# Nanobody mutations on a beta-barrel protein, one question at a time

The target is an outer membrane protein with a beta-barrel domain, from *Larkinella*.

Target: MIQLNCIMRRGIVVGVFFLLTSASTLFAQQRWSAGPRIGVNVSSLYGKSSYYNAKAGLVAGAFVSYSAINHFGISADVLYSQRGGKYNNPGDRSSHVQHLNYLEIPVVARYYLTLSGNFRPNLFIGPSLGVLLNSKRTDAINQGQSYPDSKTNEEFEPLDLGATGGFQANFKVKNKQRFLIDARYNLGLTNVRVNSSPWLGNSTFSFTLGYSFGIGRRY

Starting binder, a nanobody, numbered sequentially along the chain: QVQLVESGGGLVQTGGSLRLSCAASGRTFGISSMGWFRQAPGKEREFVSSIFWLTGTTFYANSVKGRFTISRDNAKNTVYLQMNSLKAEDTAVYYCAARLIGIGRSKDESGYVYWGQGTQVTVSS

The predicted pose of the binder on its target:
């Protein structure tokens, strides 16, 4: 009885020590980074019988990224993203520019083509959430007559669920600092129009430049 | 100025259908949306449906969703309200109204500046 309790207590102590030391090494292997990004959008609205063409816009924000010791990572962004499209229907002699400005939150998995080094190109894919901040219609013409600019927030859903995928060129600049060139496509998967109106979705190509600051232990 | 002329009201049995029309004339270039409101005897006027003039985006009161359909003919400056599966509760004077760009919201009566004279819809059981 006494020797069994002593052996069990030694086994428990050794087991706890091993678990504690193992957890410490796992935290030491973590690598995080964060930074800003800025760039341009080329956006449109797609759907059945859509008359929308490409519109230029601004995108800017911040990201956080986790890079494991293997090929994989995960990142999330919070972006101000100017989207929308240029409408032109020759049949009605109508045209306008639809502006849709979102707070976009993509969360993507990354596959790094290299394990380490000065150049870490990667592919990524994941879901995105867009929260409509404001919308407006400008340069409106209908049947040859000009219309004033108007707010259009009533006409559009507050949320846009979509998918993002793309490619990033990732260059070492200094210790724990990297320069990022990012090309991505966001496809909206939900109707942006309210009340079961004819389906219309976001389609956005983005080209961004970013700067990454490493956080925690380096690999 | 904008003038609105309603037509198509009348008497119909429960479960029947009726189509209202609203023709707009005059200077229509400042209109952001057009809508239908109704007022039953002894009640306040209530929103029924609206449509944005340039895009055709539609809105409906919850009491009429799935039964009423609003549409527009851009060339004729006319708005239609197709009313199906009519109920006794739908009995009211139906008004067409136009809202100017920059004023109010499409569901709010306060933004609607131009009003028609109204057309009576009566649903008998």
């Amino acid at each position: 009885m006494i020797q069994l309790n002593c052996i069990m207590r030694r086994g428990i102590v050794v087991g706890v020590f091993f678990l504690l030391t193992s957890a410490s090494t796992l935290f030491a292997q973590q690598r995080w980074s964060a930074g800003p990004r800025i760039g341009v959008n080329v956006s449109s609205l797609y759907g059945k019988s859509s008359y929308y063409n490409a519109k230029a816009g601004l995108v800017a924000g911040a990201f956080v990224s986790y890079s494991a010791i293997n090929h994989f990572g995960i990142s999330a962004d919070v972006l101000y993203s100017q989207r929308g499209g240029k409408y032109n229907n020759p049949g009605d002699r109508s045209s306008h520019v639809q502006h849709l400005n979102y707070l976009e939150i993509p969360v993507v998995a990354r596959y790094y083509l290299t394990l380490s080094g000065n150049f870490r190109p990667n592919l990524f894919i994941g879901p995105s959430l867009g929260v409509l901040l404001n919308s407006k219609r400008t340069d409106a013409i209908n049947q040859g007559q000009s219309y004033p600019d108007s707010k259009t927030n009533e006409e559009f859903e507050p949320l846009d669920l979509g998918a993002t995928g793309g490619f990033q060129a990732n260059f070492k600049v200094k210790n724990k600092q990297r320069f990022l060139i990012d090309a991505r496509y966001n496809l909206g998967l939900t109707n942006v129009r309210v009340n079961s109106s004819p389906w219309l979705g976001n389609s956005t190509f983005s080209f961004t430049l970013g700067y990454s600051f490493g956080i925690g232990r380096r690999y | 100025q904008v003038q609105l002329v309603e037509s198509g009201g009348g008497l119909v049995q429960t479960g029947g259908s009726l189509r209202l029309s609203c023709a707009a004339s005059g200077r229509t270039f400042g209109i952001s949306s057009m809508g239908w409101f109704r007022q039953a005897p002894g009640k306040e006027r209530e929103f029924v449906s609206s449509i944005f003039w340039l895009t055709g985006t539609t809105f409906y009161a919850n009491s009429v969703k799935g039964r009423f359909t609003i549409s527009r003919d851009n060339a004729k400056n006319t708005v239609y309200l197709q009313m199906n599966s009519l109920k006794a509760e739908d009995t009211a004077v139906y008004y067409c109204a136009a809202r100017l760009i920059g004023i109010g919201r499409s569901k709010d009566e306060s933004g609607y500046v131009y009003w028609g004279q109204g057309t009576q819809v009566t649903v008998s059981s």

Everything below, from the structures to each gain, loss or tie in binding, is a computational estimate rather than a measurement.

## Positions 55 and 29, in CDR2 and CDR1

Thr55 sits in the binder's CDR2, where it hydrogen-bonds to the target's Glu155. How would T55I affect how well the binder recognises the target? Recognition is predicted to suffer. Ile55 has no reliably modelled position, so its contacts can't be read. A likely reason is that isoleucine's side chain can't hydrogen-bond to a charged glutamate. The starting design stays the working design.

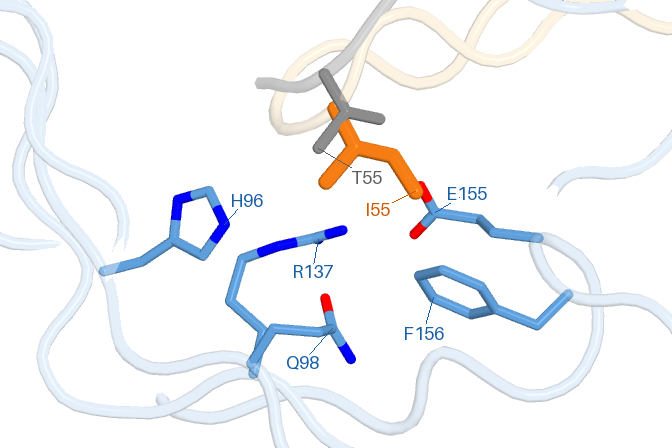
T55I laid onto the earlier design's pose, with the old side chain gray, the new one orange and target residues including Arg137 and Glu155 blue. Only one of the repeated predictions is pictured each time, with dashes for its possible hydrogen bonds; the text counts only contacts that most of the models share.

Over in CDR1, the binder's Phe29 packs against the target's Tyr147. If the binder carried F29T, would it bind more strongly? Yes, much more strongly, according to the prediction. Thr29 still packs on Tyr147 and also reaches the target's Gln145, while the binder's Asn74 now packs on the target's Gln143. Perhaps a small, partly polar side chain suits this polar stretch of loop better than a large greasy ring. F29T joins the working design.

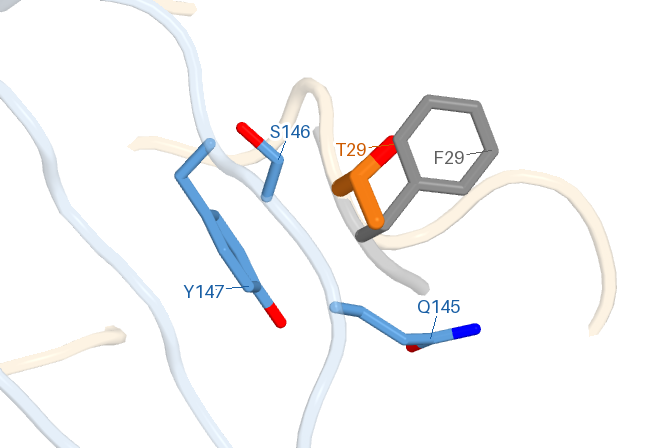
F29T beside the target's Gln145, Ser146 and Tyr147.

Back at position 55, the working design still has threonine bonded to the target's Glu155. Is T55S worth pursuing for binding? Yes, it is predicted to bind better. Ser55 keeps the hydrogen bond to Glu155, so the listed contacts don't explain the gain. Serine does keep the hydroxyl while shedding a methyl group, and the smaller size may help. T55S is carried forward.

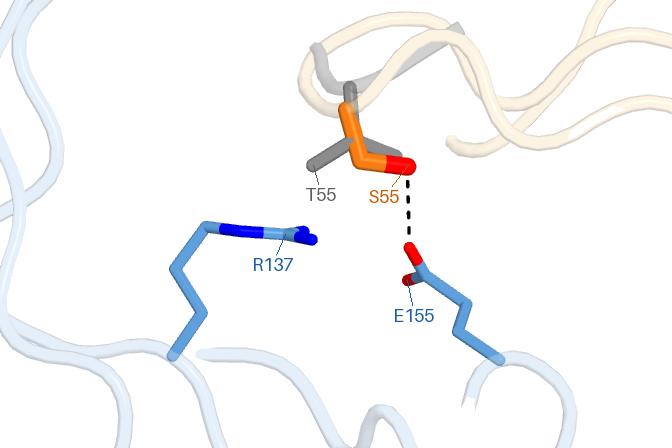
T55S beside the target's Arg137 and Glu155.

Thr29 now packs on the target's Gln145 and Tyr147. With T29Y, which puts an aromatic ring back, does the binder become less sticky toward the target? Yes, less sticky, by the prediction. Tyr29 touches the same two residues, but the binder's Asn74 loses its hydrogen bond to the target's Asn142 and its backbone hydrogen bond to Gln143. The bulk of the ring may be what disturbs this area. Thr29 stays.

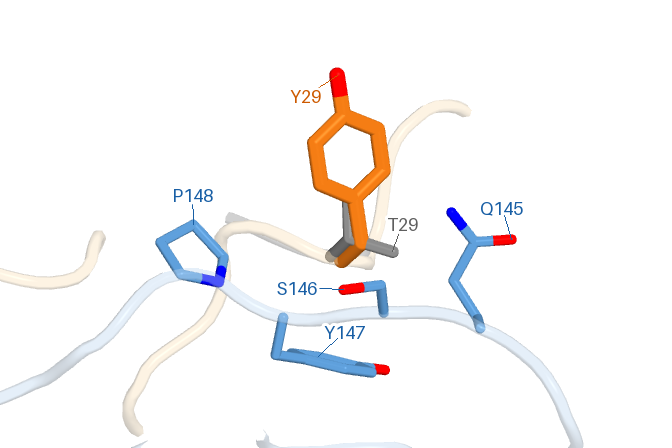
T29Y beside the target's Gln145, Ser146, Tyr147 and Pro148.

## CDR2 and CDR3 near Glu154 and Glu155

The binder's Phe52, in CDR2, packs on the target's Glu154 and Glu155. Is F52V expected to increase affinity? No; the predicted affinity is about the same. Val52 packs only on Glu155. Nearby, the binder's Phe59 and Arg105 lose packing on Asn195 and Glu154, while Thr58 gains a backbone hydrogen bond to the target's Ser197. The ring seems to add little here, perhaps because carboxylates offer a greasy side chain little. The working design keeps Phe52.

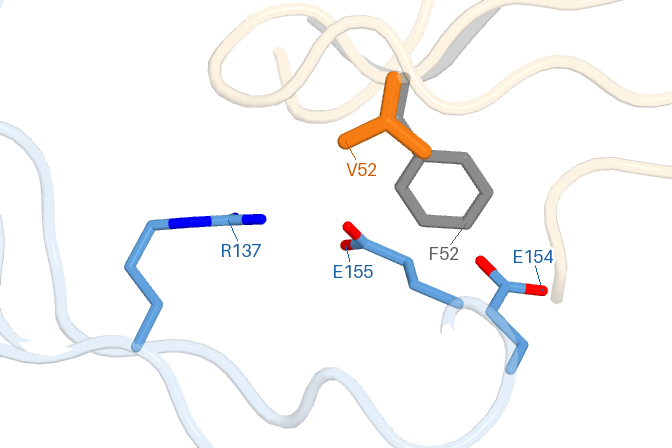
F52V beside the target's Arg137, Glu154 and Glu155.

Next comes a triple mutation: F59V, R99L and S106F. In the working design Phe59 packs on the target's Val194 and Asn195, Arg99 forms a salt bridge with Glu154, and Ser106 hydrogen-bonds to Glu154 through both backbone and side chain. What happens to recognition? It is predicted to suffer. Val59 keeps only Asn195, Leu99 has no steady contact, and Phe106 keeps the backbone bond while packing on Glu154. The binder's Thr57 and Thr58 also lose hydrogen bonds to Glu155 and Asn195, though its Lys65 gains one to Asn195. Losing a positive charge opposite Glu154 is a plausible cost, but the three changes can't be separated. The working design is unchanged.

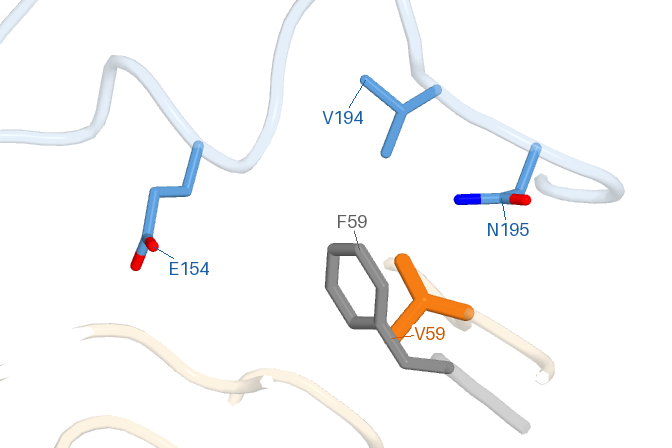
F59V, one of the three mutations, beside the target's Glu154, Val194 and Asn195.

Another trio is S55T, T57S and S106Y. Ser55 and Thr57 both hydrogen-bond to the target's Glu155, which Thr57 also packs against, and Ser106 bonds to Glu154 through backbone and side chain. Would this combination bind more strongly? No, it is predicted to be far weaker. Thr55 and Ser57 merely graze the target, and Tyr106 keeps only its backbone bond. Thr58's backbone bond to Asn195 and Arg105's packing on Glu154 vanish too. Fewer hydrogen bonds to the glutamates would fit the drop, though no single mutation can be blamed. None is kept.

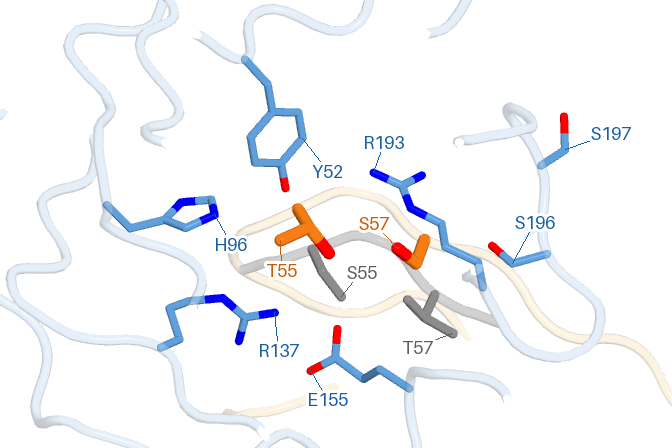
S55T and T57S beside the target's His96, Arg137, Glu155 and Arg193.

What about T28S, S55T and T57N together? Thr28 only brushes the target's Tyr147, while Ser55 and Thr57 make the Glu155 contacts just described. Is this variant worth pursuing for binding? No, it is predicted to bind far worse. Ser28 still brushes Tyr147, and Thr55 keeps its bond to Glu155. Asn57 bonds to both Glu155 and Arg193 and packs on Arg193, and the binder's Asn74 now packs on the target's Asp92. Thr58 loses its backbone bond to Asn195, but that alone hardly explains so large a fall. The working design stands.

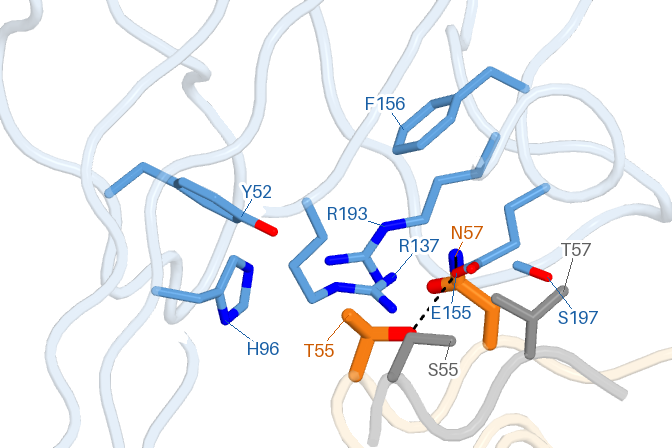
S55T and T57N beside the target's Glu155, Arg193 and Ser197.

## Across all three CDRs

Now T29S, I101P and S106D, made together. Thr29 packs on the target's Gln145 and Tyr147, Ile101 in CDR3 packs on Pro148 and Ser150, and Ser106 holds Glu154 with its backbone and side chain. Does the binder become less sticky? Yes, far less sticky in the prediction. Ser29 keeps its contacts, Pro101 has no steady ones, and Asp106 keeps its backbone bond but sets a negative charge near Glu154. Asn74 also loses its backbone bond to Gln143. Repulsion between like charges probably contributes, alongside the lost packing at 101. All three are dropped.

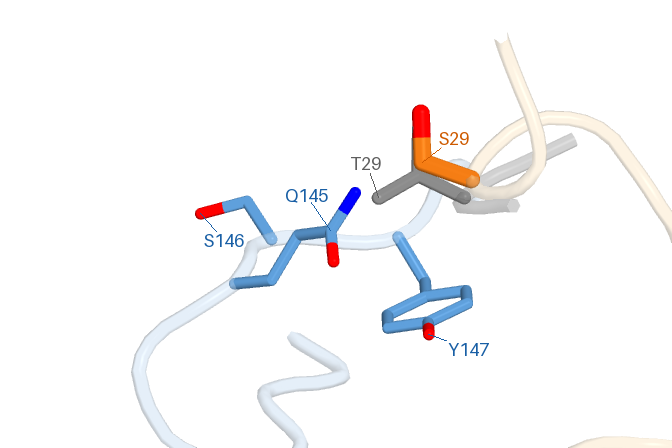
T29S, one of the three mutations, beside the target's Gln145, Ser146 and Tyr147.

F52W, F59K and I101S come next. The old residues all pack on the target: Phe52 on Glu154 and Glu155, Phe59 on Val194 and Asn195, Ile101 on Pro148 and Ser150. Is a higher affinity expected? No; a decrease is expected. That is despite Trp52 keeping its packing and adding a hydrogen bond to Glu155, and Lys59 forming a salt bridge with Glu154 while packing on Asn195. Ser101, however, only skims Ser150, and Thr58 loses its backbone bond to Asn195. The lost greasy contact at 101 may be part of the cost. The working design doesn't change.

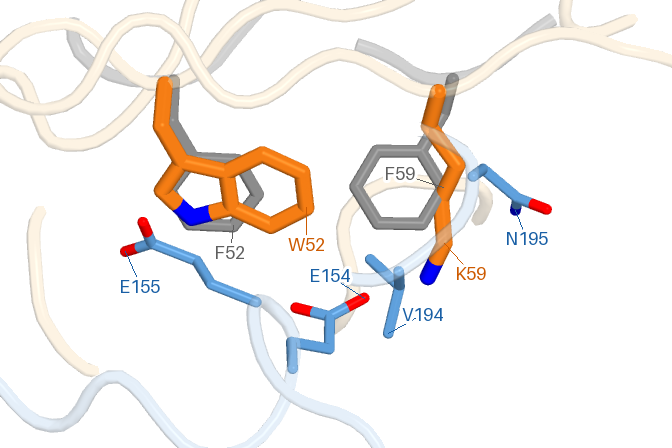
F52W and F59K beside the target's Glu154, Glu155, Val194 and Asn195.

Then S32N, F52V and S106A. Ser32 has no steady contact, Phe52 packs on the target's Glu154 and Glu155, and Ser106 bonds to Glu154 through backbone and side chain. How does recognition fare? It is predicted to improve. Asn32 grazes Ser150 and Glu154, Val52 packs on Glu155, and Ala106 keeps the backbone bond. Yet Trp53 loses a hydrogen bond to Tyr147, and Phe59 and Arg105 lose packing on Asn195 and Glu154. The contacts don't explain the gain. F52V alone made little difference, so the benefit may lie in the other two or in the combination. All three enter the working design.

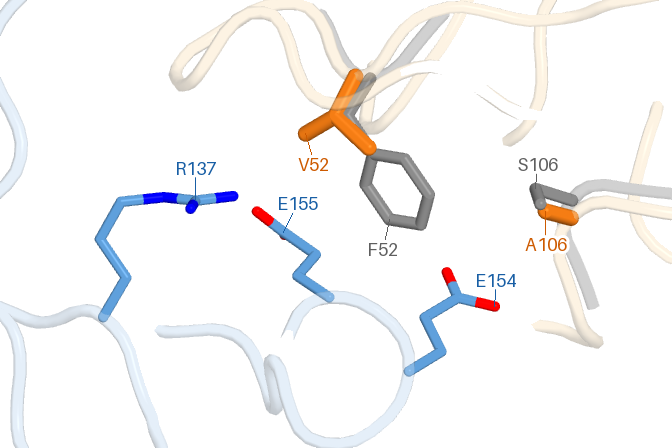
F52V and S106A beside the target's Arg137, Glu154 and Glu155.

## Positions 31 and 54, and the residues around them

Ile31, in CDR1, just brushes the target's Tyr147. If the binder carried I31F, would its binding get stronger? No, it is predicted to stay about the same. Phe31 still only brushes Tyr147. The binder's Thr28 gains hydrogen bonds to Tyr147 through backbone and side chain, and Trp53 gains one too, yet the prediction doesn't reward them. With so little contact at 31, a neutral result is unsurprising. Ile31 stays.

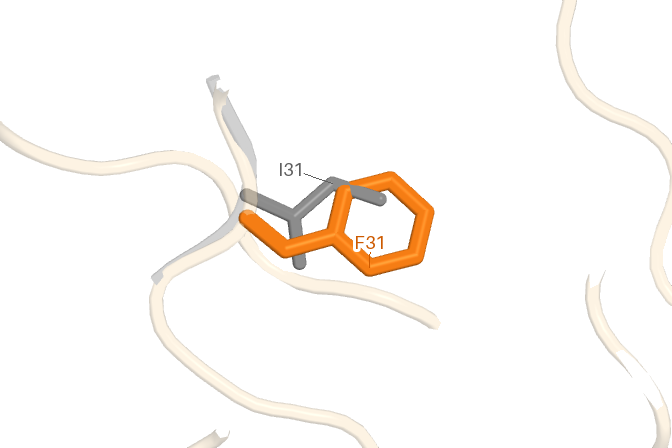
I31F, with no target residue close enough to be drawn.

Leu54, in CDR2, packs on the target's Arg137, Asn142 and Tyr147. Is L54Y worth pursuing for binding? No, it is predicted to bind far worse. Tyr54 has no dependable modelled position, so its contacts are unknown. The larger ring may simply not fit where leucine did. Leu54 remains.

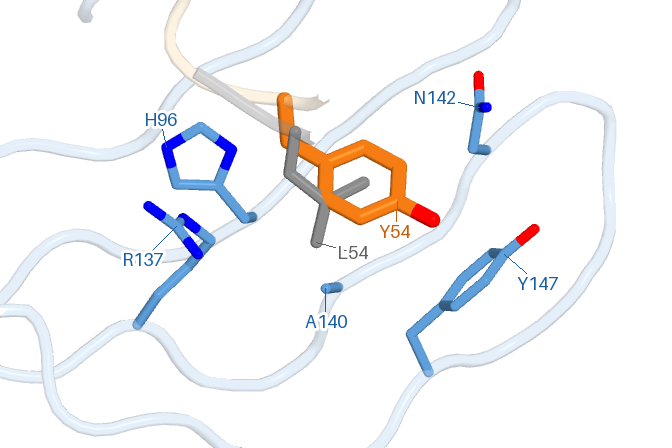
L54Y beside the target's Arg137, Ala140, Asn142 and Tyr147.

A further trio is N32S, V52Y and I101L. Asn32 grazes the target's Ser150 and Glu154, Val52 packs on Glu155, and Ile101 packs on Pro148 and Ser150. Is the binder less sticky with all three? Yes, far less sticky, by the prediction. Ser32 loses its slight contact and Leu101 keeps only Pro148, but Tyr52 gains packing on Glu154 and a hydrogen bond to it. These changes don't account for the size of the drop, and the mutations can't be told apart. The working design holds.

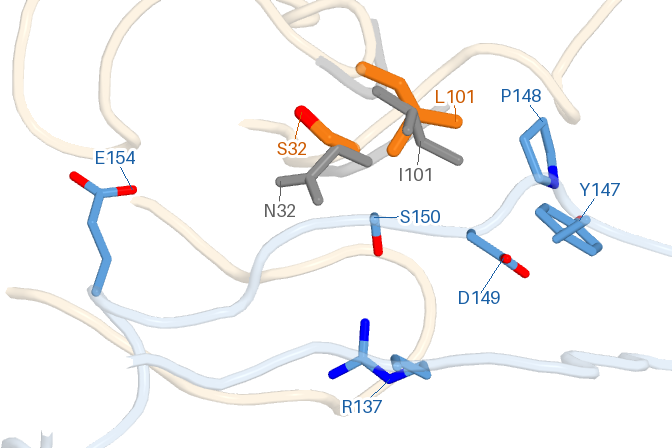
N32S and I101L beside the target's Pro148, Ser150 and Glu154.

Leu54 faces one more substitution, L54E, which swaps its greasy contacts with the target's Arg137, Asn142 and Tyr147 for a negative charge. Is affinity expected to increase? No; a large decrease is expected. Glu54 can't be placed with confidence either. Probably a charged group is a poor substitute for greasy packing against Tyr147, even with Arg137 nearby. Leucine is kept.

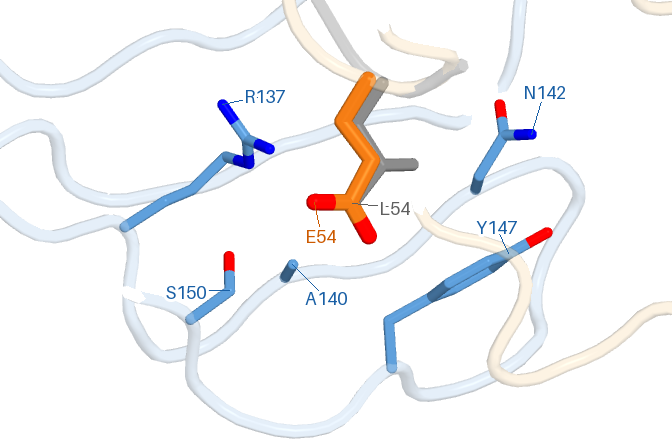
L54E laid onto the earlier design's pose, beside the target's Arg137, Asn142 and Tyr147.

## Positions 57 and 58, further along CDR2

Thr57 hydrogen-bonds to the target's Glu155 and packs on it. What does T57H do to recognition? It is predicted to suffer. His57 packs on Glu155 and Arg193 but loses the hydrogen bond. Thr58 and Asn74 lose backbone bonds to Asn195 and Gln143, although Asn74 now packs on Asn142. The bulkier ring may cost more in hydrogen bonds than it returns in packing. Thr57 stays.

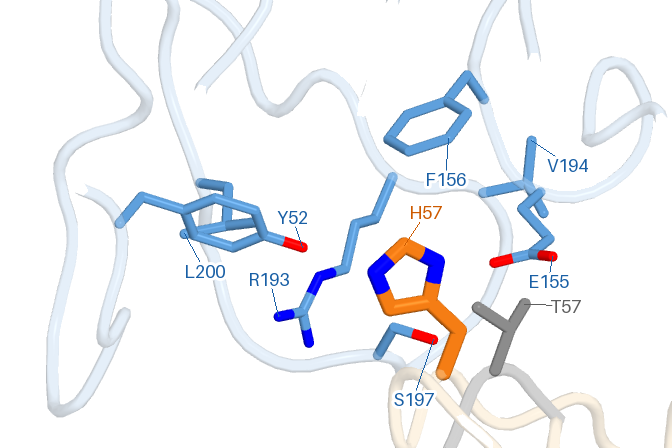
T57H beside the target's Glu155, Phe156, Arg193 and Val194.

Next door, Thr58 makes a backbone hydrogen bond to the target's Asn195. Would T58S strengthen binding? No, it is predicted to stay about the same. Ser58 makes the same bond, which fits a contact that comes from the backbone rather than the side chain. The working design keeps Thr58.

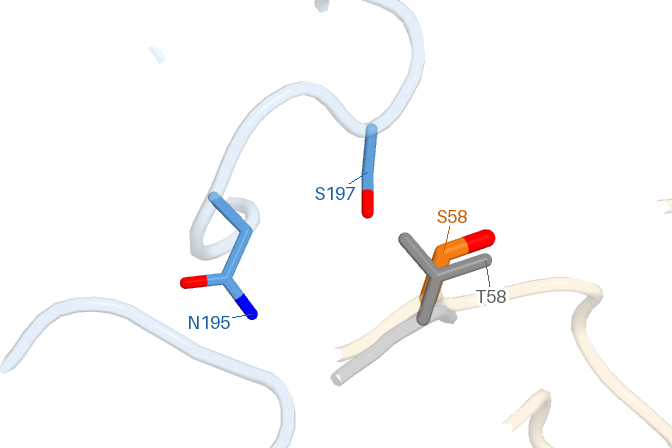
T58S beside the target's Asn195 and Ser197.

The best design overall is therefore the one carrying F29T, S32N, F52V, T55S and S106A, predicted to bind far better than the starting design.

Final binder: QVQLVESGGGLVQTGGSLRLSCAASGRTTGINSMGWFRQAPGKEREFVSSIVWLSGTTFYANSVKGRFTISRDNAKNTVYLQMNSLKAEDTAVYYCAARLIGIGRAKDESGYVYWGQGTQVTVSS

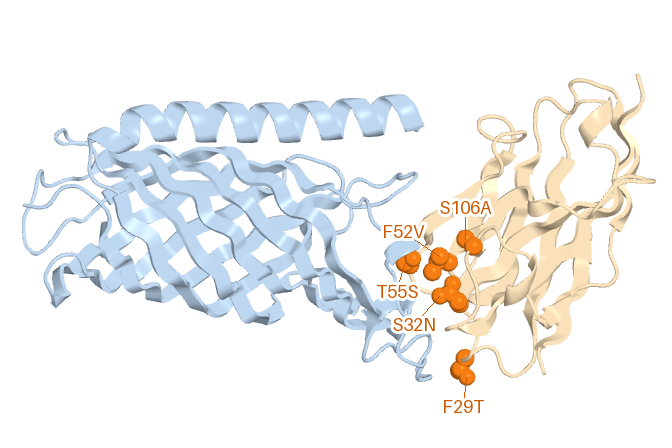
The whole final complex, with the target pale blue, the binder pale orange and the side chains that differ from the start shown as orange spheres.

## What this target wants from a binder

The predictions favor small hydroxyl side chains facing the target's Glu155: serine at 55, ahead of threonine and isoleucine, and threonine at 57, where histidine alone did worse. Position 29, against Gln145 and Tyr147, favors threonine over either aromatic ring tried.

Position 54 favors leucine, packed among Arg137, Asn142 and Tyr147; both tyrosine and glutamate there were predicted to be far worse. Isoleucine at 101, against Pro148 and Ser150, also looks worth keeping, but its replacements were only tested alongside other mutations.

Near Glu154, keeping Arg99 and avoiding a negative charge at 106 make chemical sense, though again only grouped mutations speak to them. Alanine at 106 belongs to a successful combination, so the serine side chain seems dispensable there. Positions 31, 52 and 58 tolerated Phe, Val and Ser respectively with little predicted change.

Finally, more contacts did not always mean a better prediction. Added hydrogen bonds or salt bridges appeared in several designs that fared no better or worse, so a new contact is best treated as a clue, not a verdict.